# A nanobody against a DUF1820 family protein

The target was a DUF1820 family protein from Pseudomonadota, possibly a single domain of it.

Target sequence: MKIKPNLYRINYINQNQVYELYAKQIVTDSLLGFMSISGILFDLSEGVVIDPIEEQLKHEFKDVEVLHIPLAHVLKVEEVKHKKSCKIKPLKPNAVVTPLSNQPGPQQ

Starting nanobody, numbered sequentially along the chain: QVQLQESGGGLEQPGGSLRLSCATSGVGVSIDVLGWYRQAPGKQRELVATFFSETLIYYADFVEGRFTISRDNAKNTVYLQMNGLRPEDTAVYYCHAVAQYEGDDDFYHYWGQGTQVTVSS

Co-folded model of the target and the binder:
């Protein structure tokens, strides 16, 4: 039996930005209305180049064992083979209009 | 541009079943998250179920095991199988998608126009 990949890449909204993180575990049934991720990975050793965003995120999450993300803030979840650099991207306004004017989800 | 087309709503008796479908279409786009929301008259729209991946699916507490979300990747279609229907399930059900376009790092949200589910009392 093949074991599922142990590495996830998650894009989610955090305080008007989009964070792209890597984690070993995700569950959706631990806290109602939240996606819970754990085993968040930061790779700072062995590189010749220091990634300031990776260092910032490592510091921001250094004492976090489990991160709970509101489900409406989760933009994408991928099962990946390799960790790449974590990212922080600007959150652009959702200007794409469908027939509905009201949208449930994050403000901004 | 992504388009979402719901179908499968209607009138049902308590204890009955309906299967909602949401066909997604778009050129040069990937659909990253698919889900169902509902809105009853005078209430806020509320999340029913979200498909993040085959191993990561969320259901709201009120679903109580009665509904099942699934995705057919070959048809780019998400389904909501609704069993054990109750009068309080009466609402307009909306399909929701989070999408990305090829070559674009931004995330876009799309909504269908909704399909009415009515469960008679």
């Amino acid at each position: 039996m093949k074991i599922k990949p142990n590495l996830y890449r998650i894009n989610y909204i955090n305080q008007n930005q989009v964070y792209e993180l890597y984690a070993k575990q995700i569950v959706t049934d631990s806290l109602l209305g939240f996606m819970s991720i754990s085993g968040i990975l930061f790779d700072l050793s062995e590189g010749v180049v220091i990634d300031p965003i990776e260092e910032q995120l490592k510091h921001e999450f250094k004492d976090v064992e489990v991160l709970h993300i509101p489900l409406a803030h989760v933009l994408k979840v991928e099962e990946v083979k390799h960790k790449k650099s974590c990212k922080i991207k600007p959150l652009k306004p959702n200007a794409v209009v469908t027939p509905l004017s009201n949208q449930p989800g994050p403000q901004q | 541009q992504v388009q979402l087309q719901e179908s499968g709503g209607g009138l049902e008796q308590p204890g009955g079943s309906l299967r909602l479908s949401c066909a997604t279409s778009g050129v040069g786009v990937s659909i990253d998250v698919l889900g169902w929301y509902r809105q009853a008259p005078g209430k806020q729209r509320e999340l029913v179920a979200t498909f993040f991946s085959e191993t990561l699916i969320y259901y709201a507490d009120f679903v109580e095991g009665r509904f099942t979300i699934s995705r057919d990747n070959a048809k780019n279609t998400v389904y909501l199988q609704m069993n054990g229907l109750r009068p309080e399930d009466t609402a307009v059900y909306y399909c929701h998608a989070v999408a990305q376009y090829e070559g674009d790092d931004d995330f876009y949200h799309y909504w269908g126009q909704g399909t009415q589910v009515t469960v008679s009392s």

All structures and binding outcomes here were computed predictions, not measurements.

## 1. D32N and I57L

D32N in CDR1 and I57L in CDR2 together ranked better than the starting nanobody, and the variant became the running best. The neutral N32 gave up the salt bridge to the target's K76 but still rested against that lysine. L57 kept the hydrogen bond that I57 had made to target T28 through its backbone. These contacts did not explain the gain, although they suggested that the salt bridge was dispensable.

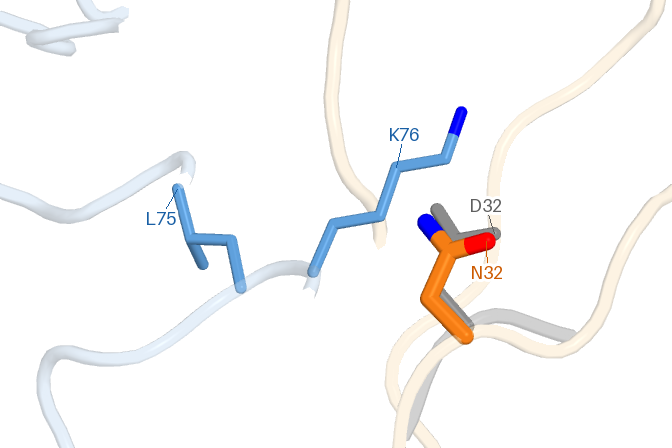
D32N is shown near target L75 and K76, with the old side chain gray, the new one orange and target residues blue. Throughout, dashed lines are the polar contacts of just the one model drawn; only those that persist from model to model count as bonds in the text.

## 2. F107H and Y110F

The CDR3 pair F107H and Y110F was predicted to be harmful and was dropped. F107 had lain against the target's N11, V18, L75 and K76, and the smaller, more polar histidine retained all but V18. Binder position 110 had no lasting contact with either ring. Poorer coverage of a partly hydrophobic patch may have contributed, but neither mutation was tested alone.

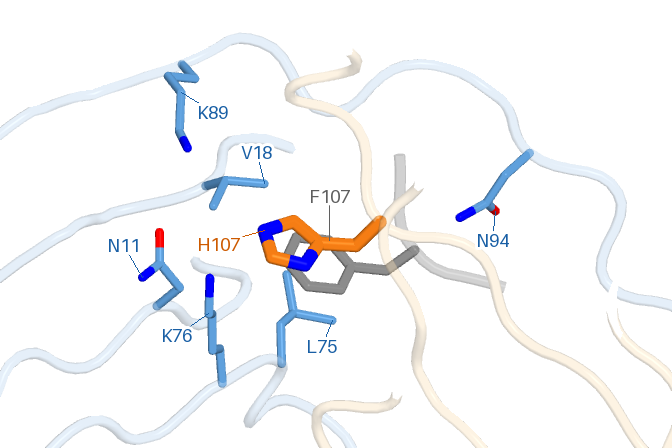
F107H is shown with target N11, V18, L75 and K76.

## 3. V33G and F52Y

With V33G in CDR1 and F52Y in CDR2, the variant ranked far worse and was discarded. V33 had touched the target's L75, while F52 had sat among target M35, L71, V74 and V77. The variant could not be placed reliably, so its contacts were unknown. Glycine removed a nonpolar side chain and tyrosine added a hydroxyl in greasy surroundings, and either could have been costly.

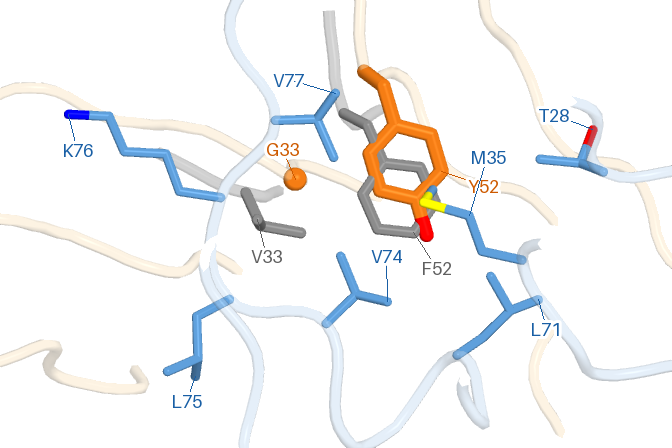
F52Y and V33G are shown with target M35, L71, V74, L75 and V77.

## 4. V33I

On its own, V33I was predicted to be helpful, and it joined the running best. Valine had reached only the target's L75, whereas isoleucine also met V74 and K76. The nanobody shifted, and CDR2 gained hydrogen bonds from S53 to target E79 and from T55 to target Y8. The extra carbon probably filled the space more snugly, although some benefit may have come from the reseated CDR2.

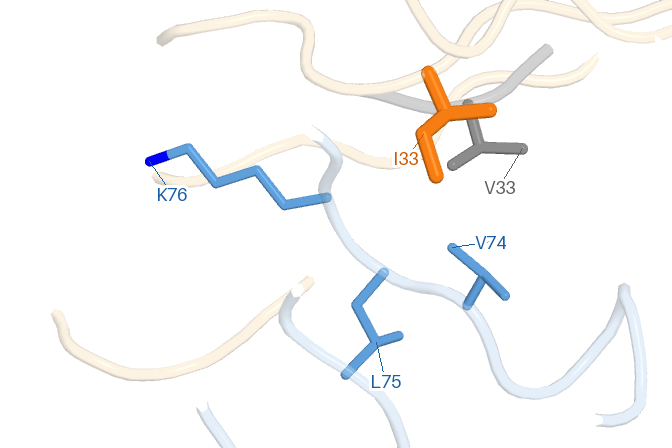
V33I is shown with target V74, L75 and K76.

## 5. L56N

The single CDR2 mutation L56N ranked worse, so leucine stayed. L56 had spread across the target's I26, V27, T28, M35 and V77, a largely hydrophobic surface. Asparagine touched only Y8 and I26 of the target. New contacts from binder S53 to target V77 and from binder T55 to target K4 did not compensate. A polar amide seemed a poor match for the surface that leucine had covered.

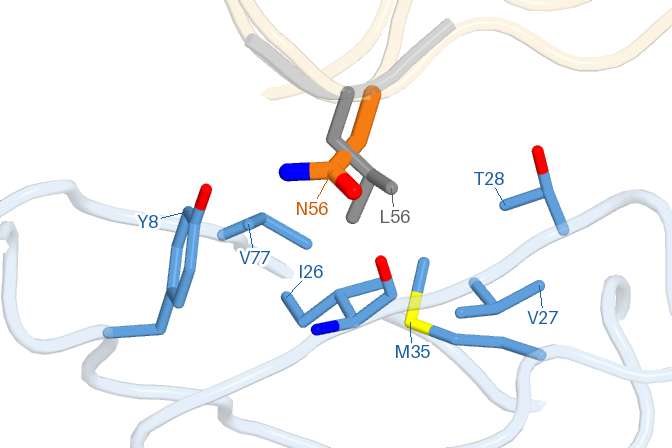
L56N is shown with target Y8, I26, V27, T28, M35 and V77.

## 6. F107I and Y108W

Combining F107I and Y108W in CDR3 was predicted to be harmless, but brought no gain and was not kept. I107 held on to the target's L75 while losing N11 and K76, and the ring at binder position 108 moved from target A95 to N94. Binder Q100 also lost its hydrogen bond to target K76. Those contacts apparently mattered little, unless the tryptophan offset their loss.

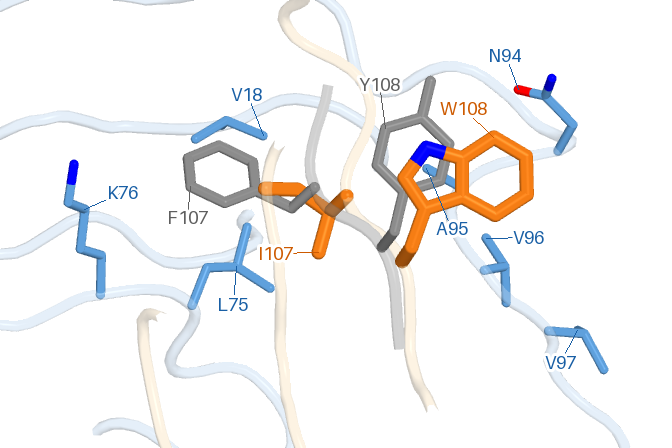
F107I and Y108W are shown with target L75, K76, N94 and A95.

## 7. F107D and Y110D

F107D and Y110D, which put negative charges into CDR3, ranked about level with the running best and were left behind. The nanobody adopted a different pose, with D107 against the target's K87 instead of the N11, L75 and K76 that phenylalanine had met. D110, like the tyrosine before it, had no stable partner. Because the pose changed, the tie said little about whether aspartate suited the original site.

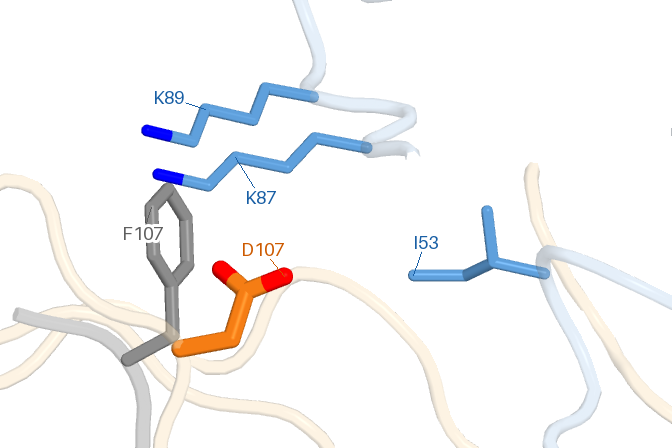
F107D is shown near target K87 and K89, with the old binder laid onto the new pose.

## 8. L57N and H109L

The variant carrying L57N in CDR2 and H109L in CDR3 ranked far worse and was set aside. N57 only grazed the target's T28, without the backbone hydrogen bond. H109 had just brushed the target, whereas L109 lay against target L91 and formed a main-chain hydrogen bond with K92.

The pose shifted, bringing binder L34, D106 and F107 against target L75, P90 and V18, respectively. However, binder N32 left target K76, and I33 left target V74 and L75. The new contacts appeared to be a poor trade for the hold of CDR1 and CDR2.

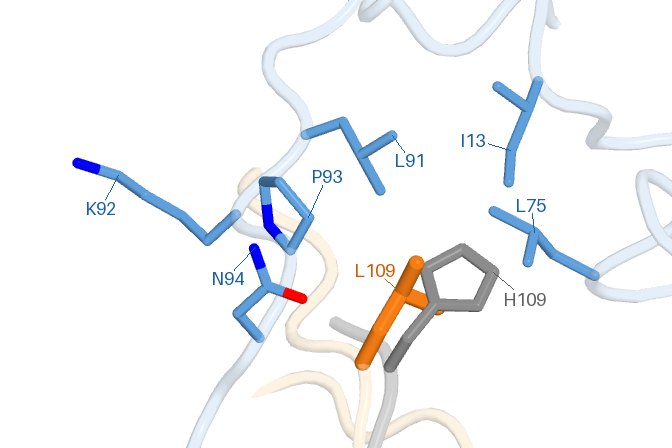
H109L is shown near target L75, L91 and K92, with the old binder laid onto the new pose.

## 9. T55N and Y108N

Little changed in the ranking with T55N in CDR2 and Y108N in CDR3, and neither was carried forward. N55 still touched the target's P5 and E79 and hydrogen-bonded to E79, but lost threonine's contact with K2, its bond to Y8 and its backbone bond to E79. N108 exchanged contact with target A95 for a hydrogen bond to N94. Both positions seemed to accept a small polar residue, though gains and losses may have cancelled.

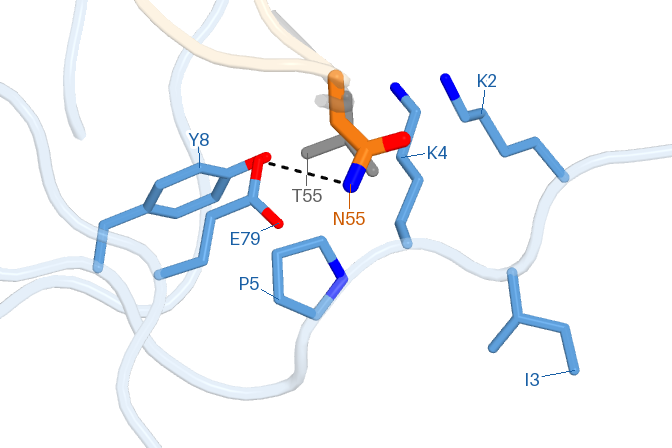
T55N is shown with target K2, P5, Y8 and E79.

## 10. Y108W and Y110W

Enlarging two CDR3 rings through Y108W and Y110W was predicted to be harmless, and the running best stayed unchanged. Y108 had rested on the target's A95, while W108 only skimmed N94. Binder position 110 again found no consistent contact. The added aromatic surface apparently had little to bury itself against.

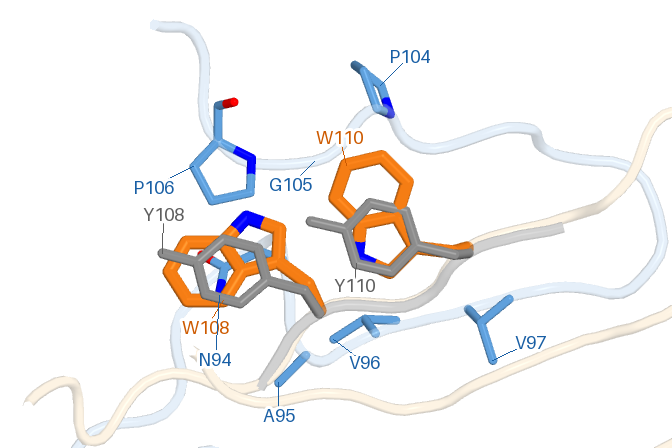
Y108W and Y110W are shown with target N94, A95, V96 and V97.

## 11. S53W and F107L

S53W in CDR2, paired with F107L in CDR3, ranked far worse and was abandoned. No dependable pose emerged. S53 had hydrogen-bonded to the target's E79, and F107 had touched target N11, L75 and K76. Tryptophan may have been too bulky for the serine's place, but the leucine could also have been responsible.

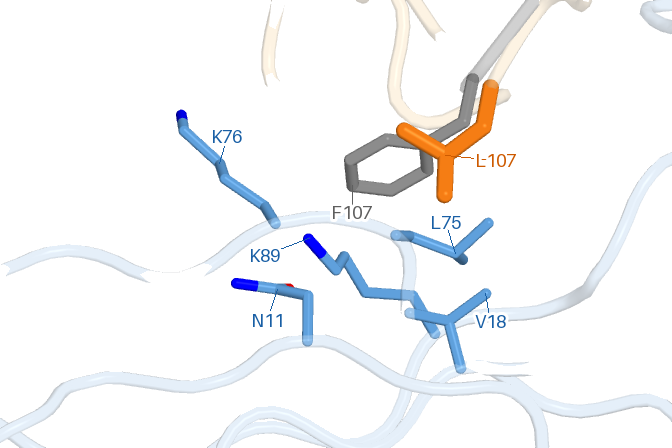
F107L is shown near target N11, L75 and K76, with the variant laid onto the earlier design's pose.

## 12. L56F and F107L

L56F with F107L was predicted to be very harmful, and both were discarded. The placement was again too uncertain to read contacts from. A rigid ring may have fitted badly where L56 had covered the target's I26, M35 and their neighbors. F107L, which replaced the ring beside target L75, was shared with the previous variant, so its effect could not be separated from that of either CDR2 mutation.

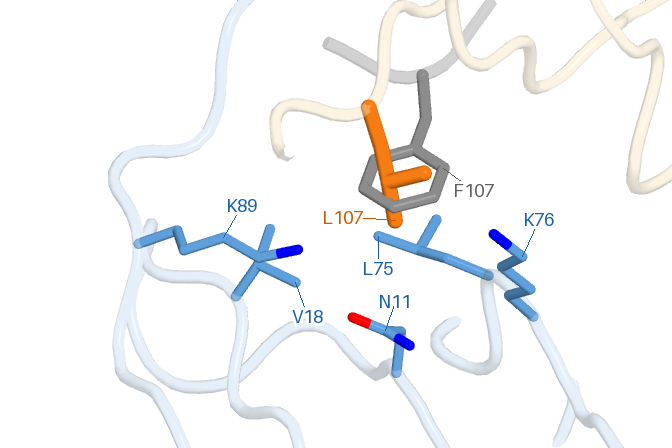
F107L is shown with target N11, V18, L75 and K76.

## 13. S53R and L56A

The CDR2 mutations S53R and L56A ranked far worse than the running best, which was retained. The modelling gave no trustworthy complex. Arginine could in principle have paired with the target's E79, but it was much longer than the serine that had bonded there. Alanine removed most of the side chain that had covered target I26, M35 and V77. Crowding, lost hydrophobic contact or both were plausible causes.

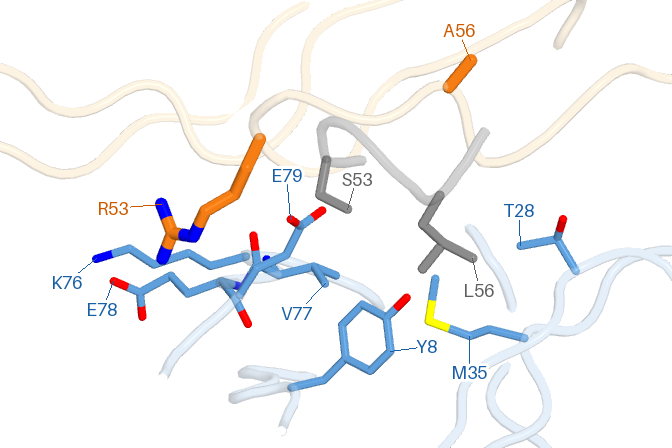
S53R and L56A are shown near target M35, V77 and E79, with the variant laid onto the earlier design's pose.

## 14. S53T and V98I

S53T in CDR2 and V98I in CDR3, each adding one carbon, were together predicted to be helpful and entered the running best. T53 preserved the hydrogen bond to the target's E79 and also touched V77, while I98 stayed against target L75. The gain came even though binder T55 lost its packing and backbone bond with target E79, and binder L56 lost target M35. Closer nonpolar packing was a likely reason, with neither mutation isolated.

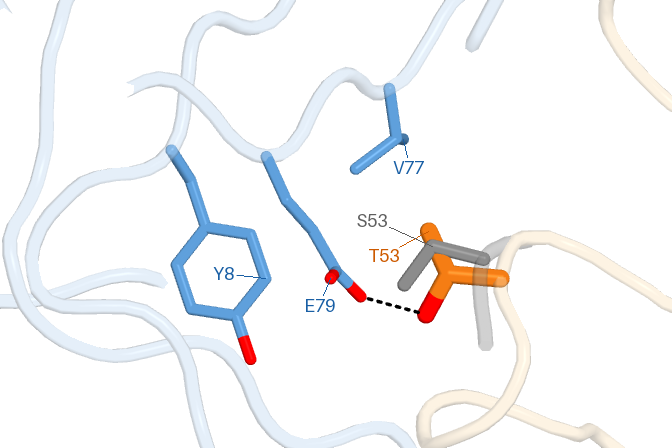
S53T is shown with target Y8, V77 and E79.

## 15. I33Y

I33Y alone ranked far worse, so CDR1 kept its isoleucine. I33 had fitted against the target's V74, L75 and K76. Tyrosine still touched L75 and made a hydrogen bond to the backbone of V74, but the other packing disappeared and the nanobody shifted. Taken with V33I, this suggested room for a branched aliphatic side chain but not for a long aromatic one.

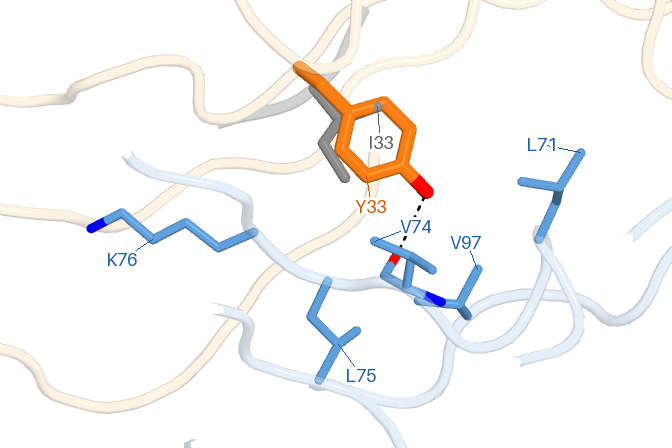
I33Y is shown with target V74, L75 and K76.

## 16. D106A and H109R

D106A and H109R in CDR3 left the ranking essentially unchanged and were not adopted. A106 still touched the target's K92, without the salt bridge. R109 traded histidine's contacts with target A95 and V97 for a hydrogen bond to the backbone of A72, and binder T53 lost its packing against target E79. The salt bridge appeared inessential, although the arginine may have made up for it.

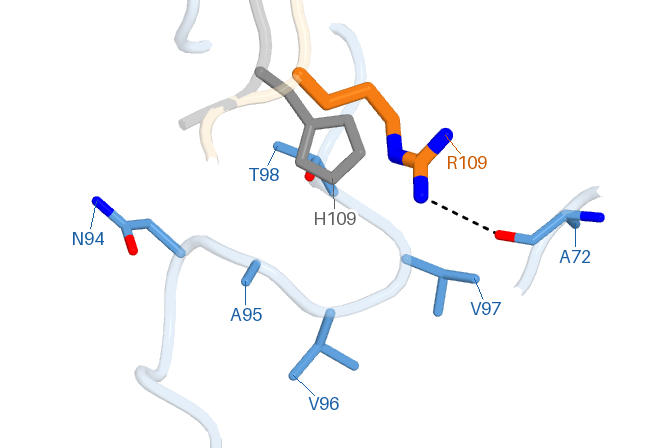
H109R is shown with target A72, A95 and V97.

## 17. F52W and L56M

Changing CDR2 by F52W and L56M was predicted to be strongly harmful, and the variant went no further. W52 met the same target residues as phenylalanine: T28, M35, L71, V74 and V77. M56 kept target I26 but exchanged V27 and T28 for Y8, and binder I98 lost target L75. Both replacements were hydrophobic, so shape was the likelier problem, though the contacts alone did not account for so large a drop.

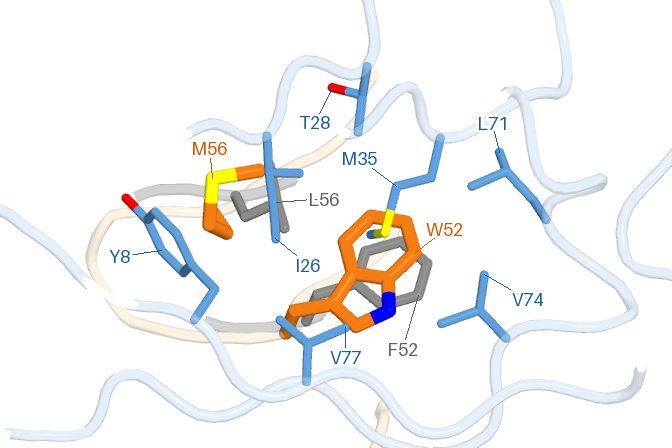
F52W and L56M are shown with target Y8, I26, T28, M35, L71, V74 and V77.

## 18. L57S and F107Y

With L57S in CDR2 and F107Y in CDR3, the variant ranked better and became the running best. S57 kept the backbone hydrogen bond to the target's T28. Y107 retained phenylalanine's packing against target L75 and A95 and its main-chain bond to A95, while trading packing against N11 and K76 for hydrogen bonds to N11 and K89.

Binder D105 gained a salt bridge to target K92, and D106 gained hydrogen bonds to target N94. Binder F52 lost contact with target T28, and Q100 lost its bond to target K76. The richer polar network around CDR3 plausibly explained the gain, but a contribution from serine could not be excluded.

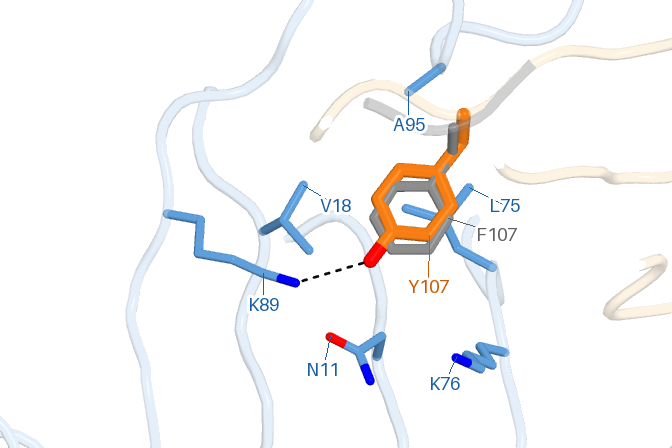
F107Y is shown with target N11, L75, K76, K89 and A95.

## The final design and what the predictions favored

Variant 18 was the best overall. It carried D32N, V33I, S53T, I57S, V98I and F107Y relative to the start, ranked far better than that sequence and had a confidently predicted interface.

Final sequence: QVQLQESGGGLEQPGGSLRLSCATSGVGVSINILGWYRQAPGKQRELVATFFTETLSYYADFVEGRFTISRDNAKNTVYLQMNGLRPEDTAVYYCHAIAQYEGDDDYYHYWGQGTQVTVSS

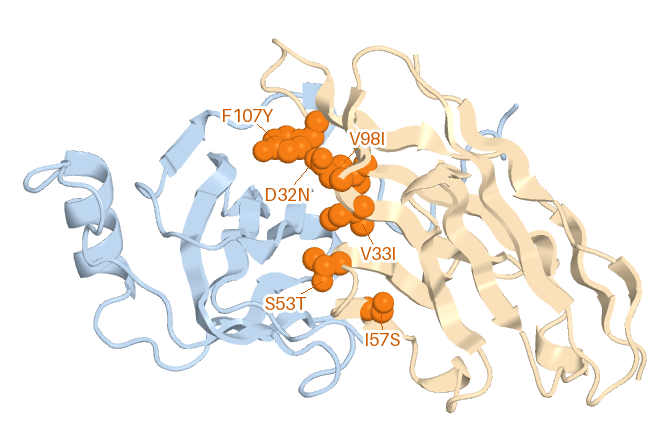
The final complex is shown with the target pale blue, the binder pale orange and the side chains that differ from the start as orange spheres.

The predictions favored closely fitted hydrophobic side chains at the center of the interface: binder I33 against target V74 to K76, F52 among target M35, L71, V74 and V77, L56 over target I26, and I98 against target L75. The evidence was clearest for isoleucine at 33 and leucine at 56, where single mutations were compared.

Around that center, they favored a small hydroxyl-bearing residue at binder position 53 facing target E79, a backbone hydrogen bond from 57 to target T28, and tyrosine at 107 reaching target N11 and K89. Binder positions 55, 106, 108 and 110 seemed more permissive, and 32 did not need a charge.

The changes to avoid were tyrosine at binder position 33 and asparagine at 56. On the weaker evidence of paired mutations, the predictions also disfavored glycine at 33, larger rings at 52, bulky residues at 53, other replacements for L56, histidine or leucine at 107, and asparagine at 57 combined with leucine at 109.